Interviewer: The target is the archaeal ribonuclease VapC: MEGGQVVVDASVVVKWFIVEEYSSEARLLRDAYVEGLIDLAAPELLPFEVLNALRYSGAFGEDELKEVARVLDDFQLALFRLEGELALRAVEVAMRKGVTIYDASYVALAELLGATLYTADEKLIRKTRDLGVVKHVSEFQV

The starting design is an 82-residue minibinder: SPPPLFAGYTPEEDEQFLRIPKLHRVLKGIERIVARISDPAEAIEVLTALVAALVESSNPNDEELAFLQRRHAVMVAKIRAQ

Predicted starting complex, target first:
């Protein structure tokens, strides 16, 4: 009925393009998005992280990685600049939880949107558990 | 047909995945257009016309057509819930 808003990070999105642990769960989230059941948001950092991770995997040649870039663009994820209230909250999260600004930007975005961040990064989950906005991708249900 | 793109996925999985995001992108544009229409009956009428035009212009296979039909139903339901 009404679509919920969800934040995703690179640990989830890379699983749309390479088969590894939790890829089926990550693809359920992707499918819910393209079906219009949820909305997806992320910091503008997301495409950089996804392309870089896939490059280092060794599984993608130049033409394949270009096509990933095109597919990411076609998804039309709502991408947020690290500025204003988001940037201030990201700094607070990073300093208080001992995570990088990169990781904190995903957490802060979820807080500002009233959304859940789904991630496959268990260390991030542990460090931010008390904020109540971060869940493992395996917990996603439509 | 192009070679498999995604590591560990079958060619069929890749092929559907490549075409679906392109259709999704057009559907996002249609949603933005329809969101400007305050009257629900008019919004649904315009939505239905735009989705029909997309079906005609994209010449979808059976899977793509089913996807477009499901998305149309979801978008109608969202308009009615407002």
């Amino acid at each position: 009925m009404e679509g919920g808003q969800v934040v995703v990070d690179a640990s989830v999105v890379v699983k749309w393009f390479i088969v590894e642990e939790y890829s089926s769960e990550a693809r359920l989230l992707r499918d819910a998005y393209v079906e219009g059941l949820i909305d997806l948001a992320a910091p503008e950092l997301l495409p950089f992280e996804v392309l870089n991770a896939l490059r280092y995997s060794g599984a993608f040649g130049e033409d394949e990685l270009k096509e990933v870039a095109r597919v990411l663009d076609d998804f039309q994820l709502a991408l947020f600049r690290l500025e204003g209230e988001l940037a201030l909250r990201a700094v607070e999260v990073a300093m208080r939880k001992g995570v990088t600004i990169y990781d904190a930007s995903y957490v802060a975005l979820a807080e500002l949107l009233g959304a859940t961040l789904y991630t496959a990064d268990e260390k991030l989950i542990r460090k931010t558990r008390d904020l109540g906005v971060v869940k493992h991708v395996s917990e996603f249900q439509v | 047909s192009p070679p498999p793109l995604f590591a560990g996925y079958t060619p069929e999985e890749d092929e559907q995945f490549l075409r679906i995001p392109k259709l999704h992108r057009v559907l996002k544009g249609i949603e933005r257009i329809v969101a400007r229409i305050s009257d629900p009956a008019e919004a649904i009428e315009v939505l239905t016309a735009l989705v029909a035009a997309l079906v005609e212009s994209s010449n979808p296979n059976d899977e793509e057509l089913a996807f477009l039909q499901r998305r149309h139903a979801v978008m109608v339901a969202k308009i009615r819930a407002q």

How does it sit?

Designer: Its opening loop lies along target residues K15 to V19. Its first helix covers the target's V71, F75 and acidic D73 and D74, and its third helix rests against V34 to G36. All structures and outcomes here are computed predictions, unconfirmed by experiment.

Interviewer: The first step changes the binder from F to Y at position 6 and K to S at position 28. What happens?

Designer: Binder F6 rests on target F17, while K28 grazes target Y33, D39 and Q76. The modelled interface deteriorates sharply, leaving no reliable pose. The added hydroxyl may suit a greasy patch poorly, but either edit could be responsible.

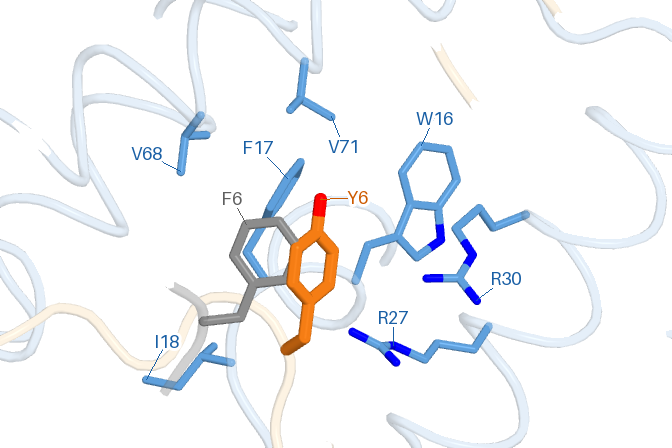
F to Y at position 6, overlaid on the earlier pose, with the old side chain gray, the new one orange and target residues including F17 and V71 blue. The close-ups each come from a single predicted structure, whose polar contacts are dashed; the text counts only contacts that most of the models share.

Interviewer: What about L to P at position 18, where leucine touches target E67?

Designer: That is predicted to be harmful. Proline makes no lasting contact, and binder I20 loses target V34. Proline probably disturbs the first helix, since it cannot donate a backbone hydrogen bond.

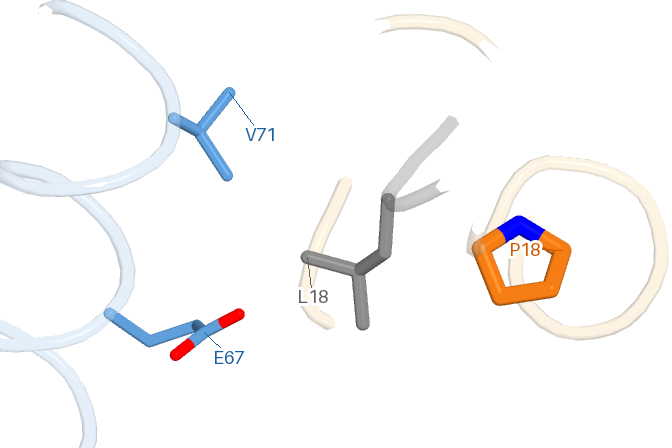
L to P at position 18, near target E67 and V71.

Interviewer: And A to G at position 7 with R to D at position 25?

Designer: Binder A7 makes backbone hydrogen bonds with target F17 and V19, and R25 forms salt bridges with target D73 and D74. The pair is predicted to be very harmful, and the binder's placement becomes uncertain. Glycine may loosen the loop, and aspartate may repel the target's acids.

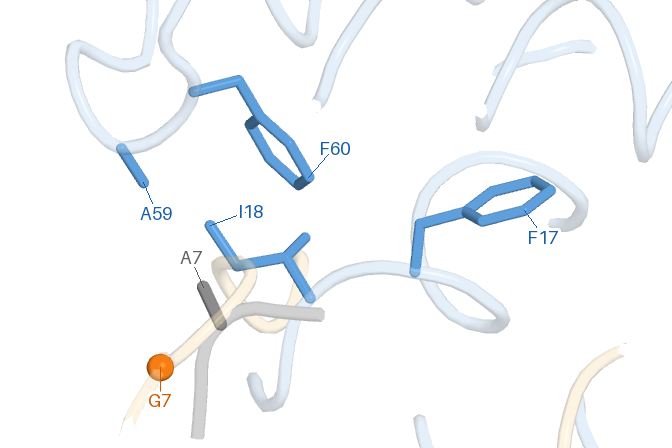
A to G at position 7, overlaid on the earlier pose beside target F17 and I18.

Interviewer: Next come F to H at position 17 and F to I at position 67.

Designer: Binder F17 lies against target F17, R30 and F75, and binder F67 against target V34 and E35. The modelled interface deteriorates greatly, with no dependable pose. Altering both rings plausibly weakens the packing of two helices at once.

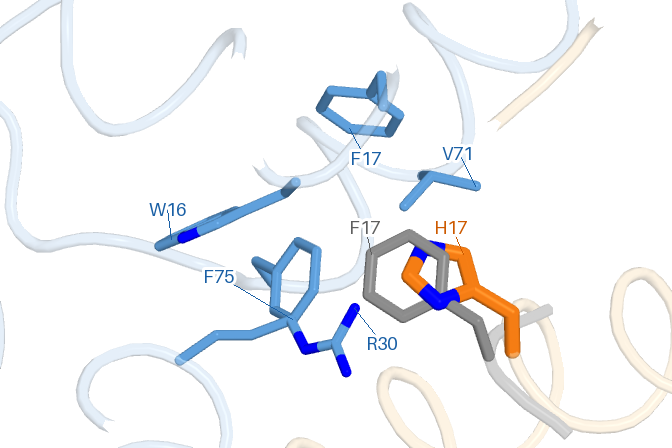
F to H at position 17, among target F17, R30 and F75.

Interviewer: How about L to R at position 18 and E to R at position 56?

Designer: Binder L18 touches target E67, while E56 has no stable partner on the target. The modelled interface improves, and both edits enter the running best. Neither arginine holds a steady contact, so direct contacts don't explain it. Extra positive charge may suit this acidic surface.

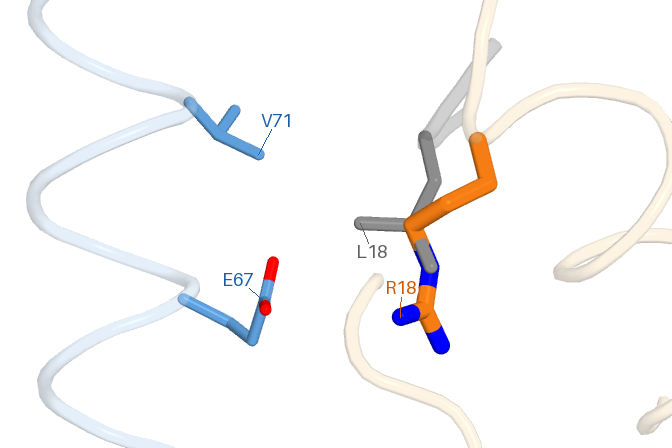
L to R at position 18, near target E67 and V71.

Interviewer: From there, what of F to E at position 17 and V to R at position 74?

Designer: Binder F17 now leans on target R30, and V74 on target G36. This step is predicted to be very harmful. E17 forms a salt bridge with target R30 and R74 with target E35, but E17 also sits near target D31. Repulsion and the missing ring may outweigh the new charge pairs.

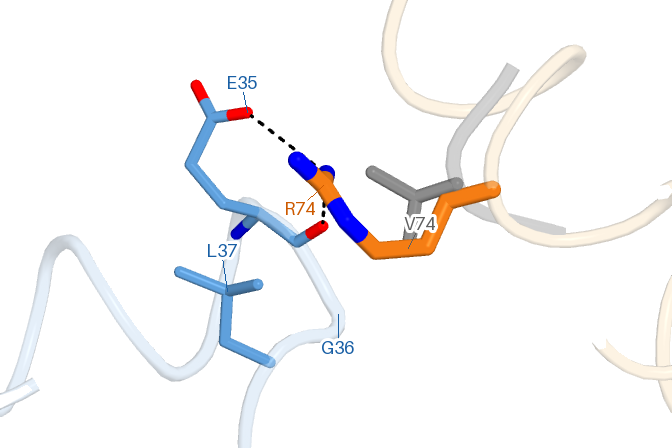
V to R at position 74, beside target E35, G36 and L37.

Interviewer: Take L to H at position 5, where leucine meets target E67 and V68.

Designer: The modelled interface deteriorates sharply. The pose shifts, histidine lies against target F60 and E64, and binder F6 loses target V71 and F75. A polar ring probably seats this loop less well than leucine.

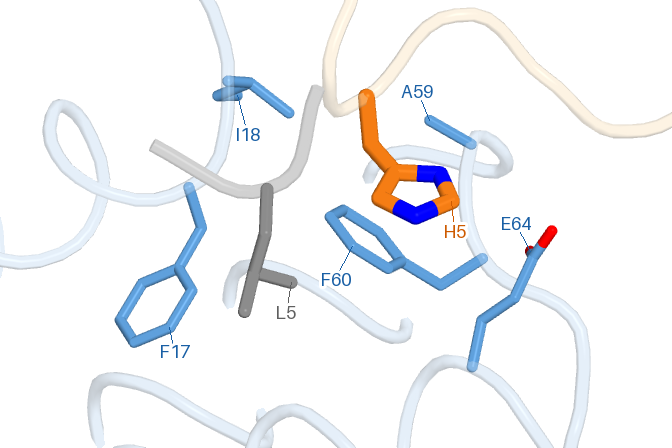
L to H at position 5, with the old binder overlaid on the new pose near target F60 and E64.

Interviewer: What follows from Y to L at position 9 and D to P at position 62?

Designer: Binder Y9 touches target R27 and hydrogen bonds to R30, while binder D62 has no regular contact. The pair is predicted to be harmless, though it isn't kept. Leucine only brushes target R27, suggesting that the tyrosine's contacts are dispensable.

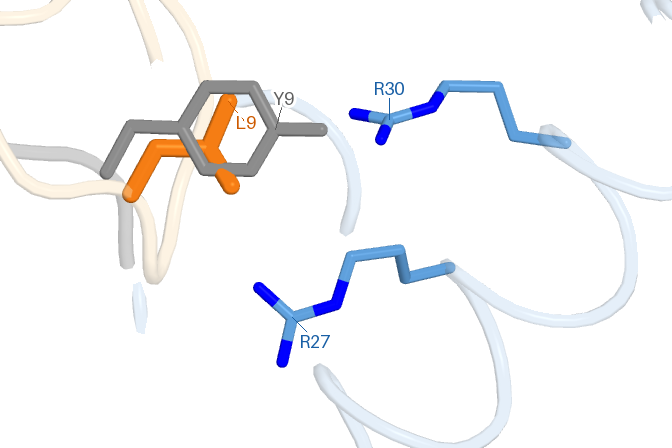
Y to L at position 9, beside target R27 and R30.

Interviewer: And L to F at position 5 with F to M at position 17?

Designer: Binder L5 sits on target E67 and V68, and binder F17 on target R30. The modelled interface deteriorates. Both replacements touch more of the target, but binder F6 loses target V71 and F75, and A7 loses its backbone bond, now to target W16. The new packing may displace the loop.

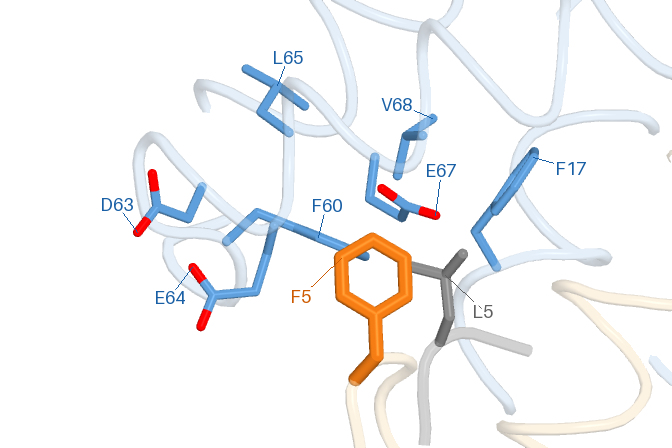
L to F at position 5, near target E64, E67 and V68.

Interviewer: What about R to Y at position 25, where arginine pairs with target D73 and D74?

Designer: It is predicted to be harmful. Tyrosine still lies against target D74 and Q76 but cannot form salt bridges, so the charge seems to matter.

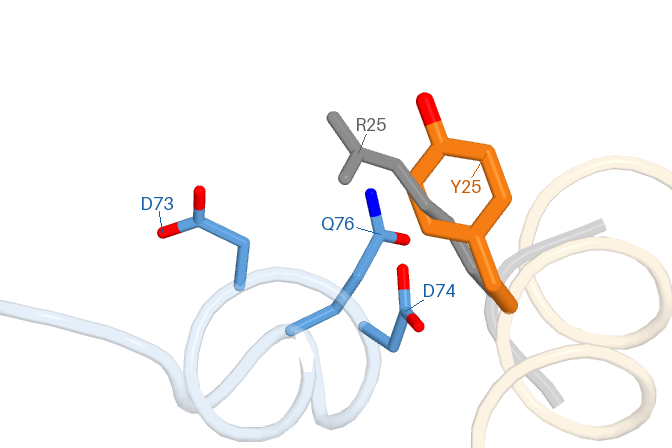
R to Y at position 25, beside target D73, D74 and Q76.

Interviewer: Then P to L at position 21, where proline touches target V71 and F75?

Designer: The modelled interface improves, making this the running best. Leucine rests on target F75, binder R18 gains a salt bridge with target E67, and binder K22 reaches target D74. Replacing proline may relax the helix and position its neighbours better while keeping a hydrophobic contact.

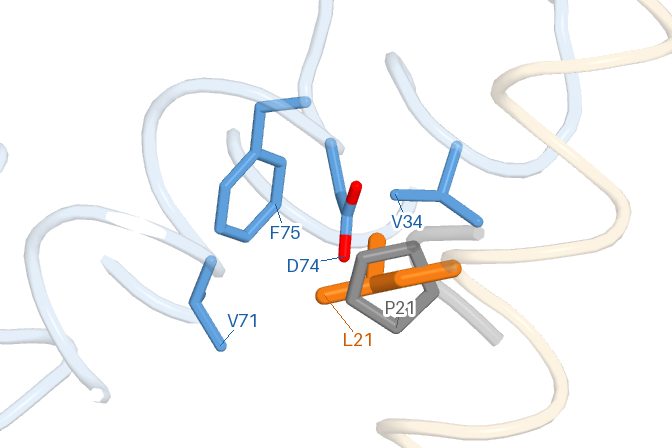
P to L at position 21, near target V71, D74 and F75.

Interviewer: How does P to K at position 3 fare? That proline just skims target E64.

Designer: The modelled interface holds level, and the edit isn't carried forward. Lysine forms a salt bridge with target E64 and bonds to the backbone of target A59. On a flexible, exposed end, such contacts may be worth little.

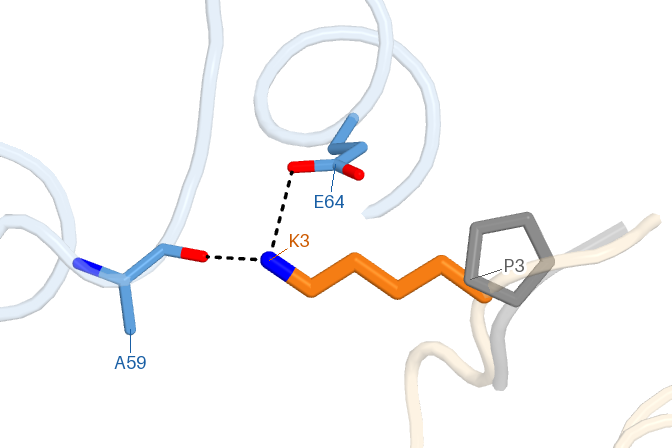
P to K at position 3, beside target A59 and E64.

Interviewer: And A to E at position 7?

Designer: Binder A7 bonds to the backbone of target W16 and lies along F17 to V19. The edit is predicted to be harmless, leaving the running best as it is. Glutamate bonds to the backbones of target F17 and V19, so one set of hydrogen bonds apparently replaces another.

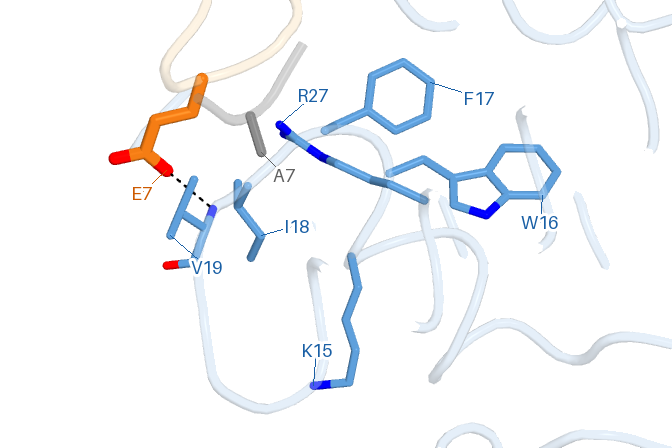
A to E at position 7, along target K15 to V19 and R27.

Interviewer: Next are L to I at position 5 and K to R at position 28.

Designer: Binder L5 touches target E64, E67 and V68, and K28 pairs with target D39. The modelled interface is essentially unchanged, and neither edit stays. Isoleucine adds target F17 and V71, while arginine keeps the salt bridge and bonds to target Y33. Both preserve the original chemistry, which may explain the tie.

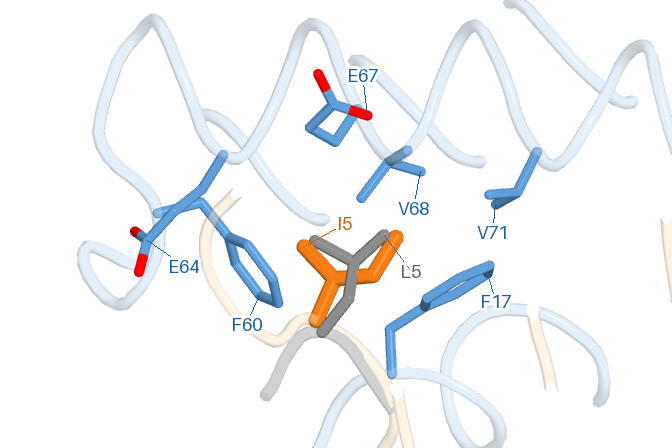
L to I at position 5, among target F17, E67, V68 and V71.

Interviewer: What about H to K at position 24 with V to Y at position 74?

Designer: Binder H24 hydrogen bonds to target Y33 and the backbone of F75, and binder V74 rests on target G36. Together the edits are predicted to be harmful. Lysine bonds to the backbone of target Y33 but loses F75, and tyrosine makes only glancing contact. The lost histidine bridge or the added bulk could be the cause.

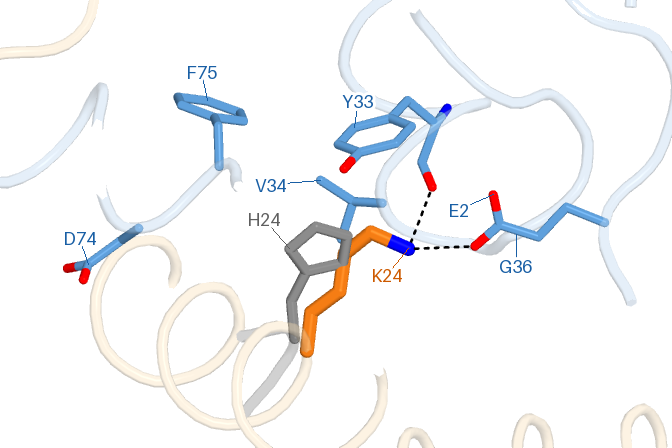
H to K at position 24, near target Y33, V34 and F75.

Interviewer: And L to N at position 21 with R to N at position 71?

Designer: Binder L21 touches target F75, while R71 bonds to the backbone of target V34 and lies over E35 and G36. The modelled interface deteriorates. N21 finds the backbone of target V71, but N71 hardly reaches the target. Asparagine may be too polar for the first site or too short for the second.

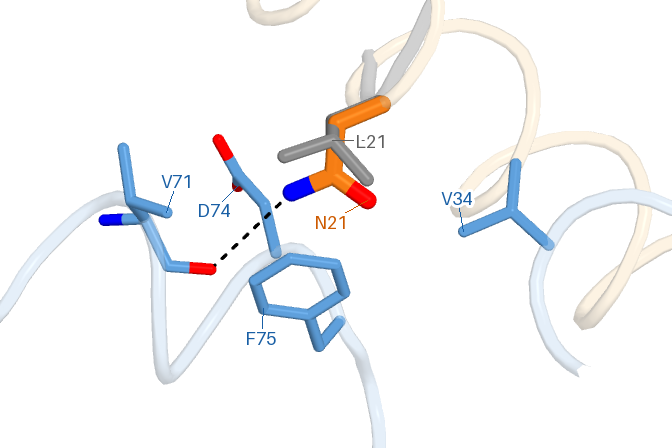
L to N at position 21, near target V71, D74 and F75.

Interviewer: How about F to E at position 67 and V to Q at position 74?

Designer: Binder F67 covers target V34 and E35, and V74 meets target G36. This step is predicted to be harmful. Glutamine bonds to the backbone of target E35, but the new glutamate makes little contact, and binder R70 loses its salt bridge to E35. An acid probably substitutes poorly for a ring beside another acid.

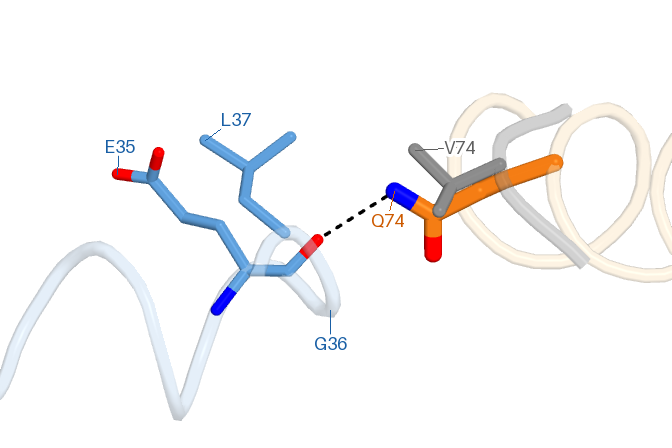
V to Q at position 74, beside target E35, G36 and L37.

Interviewer: What of R to Q at position 18, where arginine pairs with target E67?

Designer: It is predicted to be harmless, although the running best keeps arginine. Glutamine touches target V71 instead, so that salt bridge appears optional.

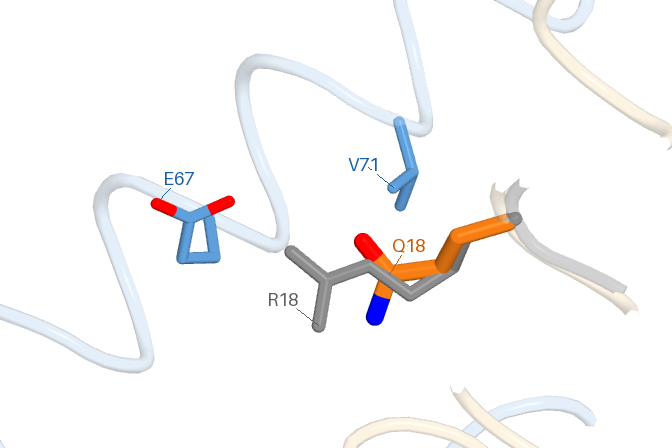
R to Q at position 18, near target E67 and V71.

Interviewer: And L to F at position 21 with R to K at position 25?

Designer: Binder L21 sits on target F75, and R25 pairs with target D74 and touches Q76. The modelled interface deteriorates. Phenylalanine spreads over target V71, D74 and F75, and K25 keeps the salt bridge, but binder K22 loses its own to D74. The ring may crowd this spot, though the edits can't be separated.

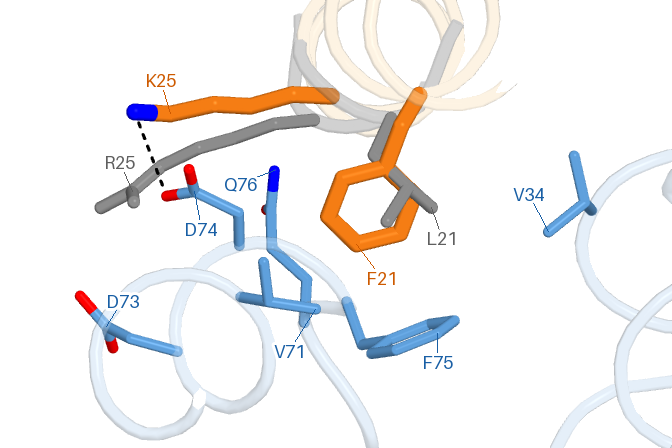
R to K at position 25 and L to F at position 21, near target V71, D74, F75 and Q76.

Interviewer: Which design is best overall?

Designer: The one carrying L to R at position 18, P to L at position 21 and E to R at position 56. Its modelled interface improves greatly on the start, and its pose is predicted with confidence.

Its sequence is: SPPPLFAGYTPEEDEQFRRILKLHRVLKGIERIVARISDPAEAIEVLTALVAALVRSSNPNDEELAFLQRRHAVMVAKIRAQ

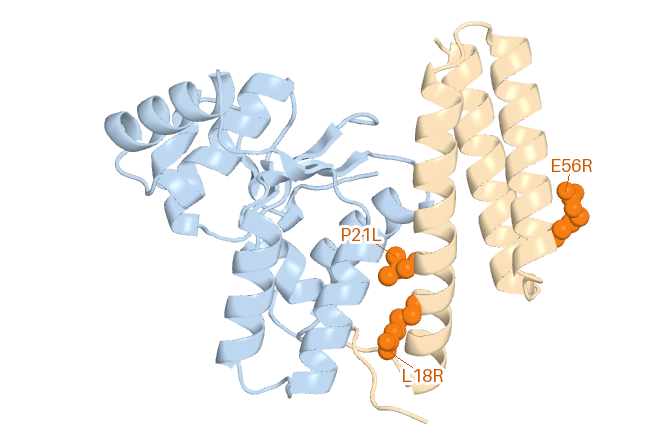
The whole final complex, with the target pale blue, the binder pale orange and the side chains that differ from the start as orange spheres.

Interviewer: So what does this target want from a binder?

Designer: The predictions favor hydrophobic packing with positive charge around it. In the binder's loop, that means leucine or isoleucine at position 5, F6 against target F17, V71 and F75, and backbone hydrogen bonds from position 7. In the first helix, they favor binder F17 and L21 on target F75, H24 bridging target Y33 and F75, and R25 beside target D74. In the third, they favor keeping binder F67, R71 and V74 against target V34 to G36. Much of this rests on paired edits, with the clearest evidence at positions 5, 21 and 25.

Binder positions 3, 7 and 9 appear tolerant, and 18 accepts arginine or glutamine. The predictions argue against proline at 18 or 21, histidine at 5, losing the charge at 25 and, more tentatively, placing acids at 17, 25 or 67, near the target's own.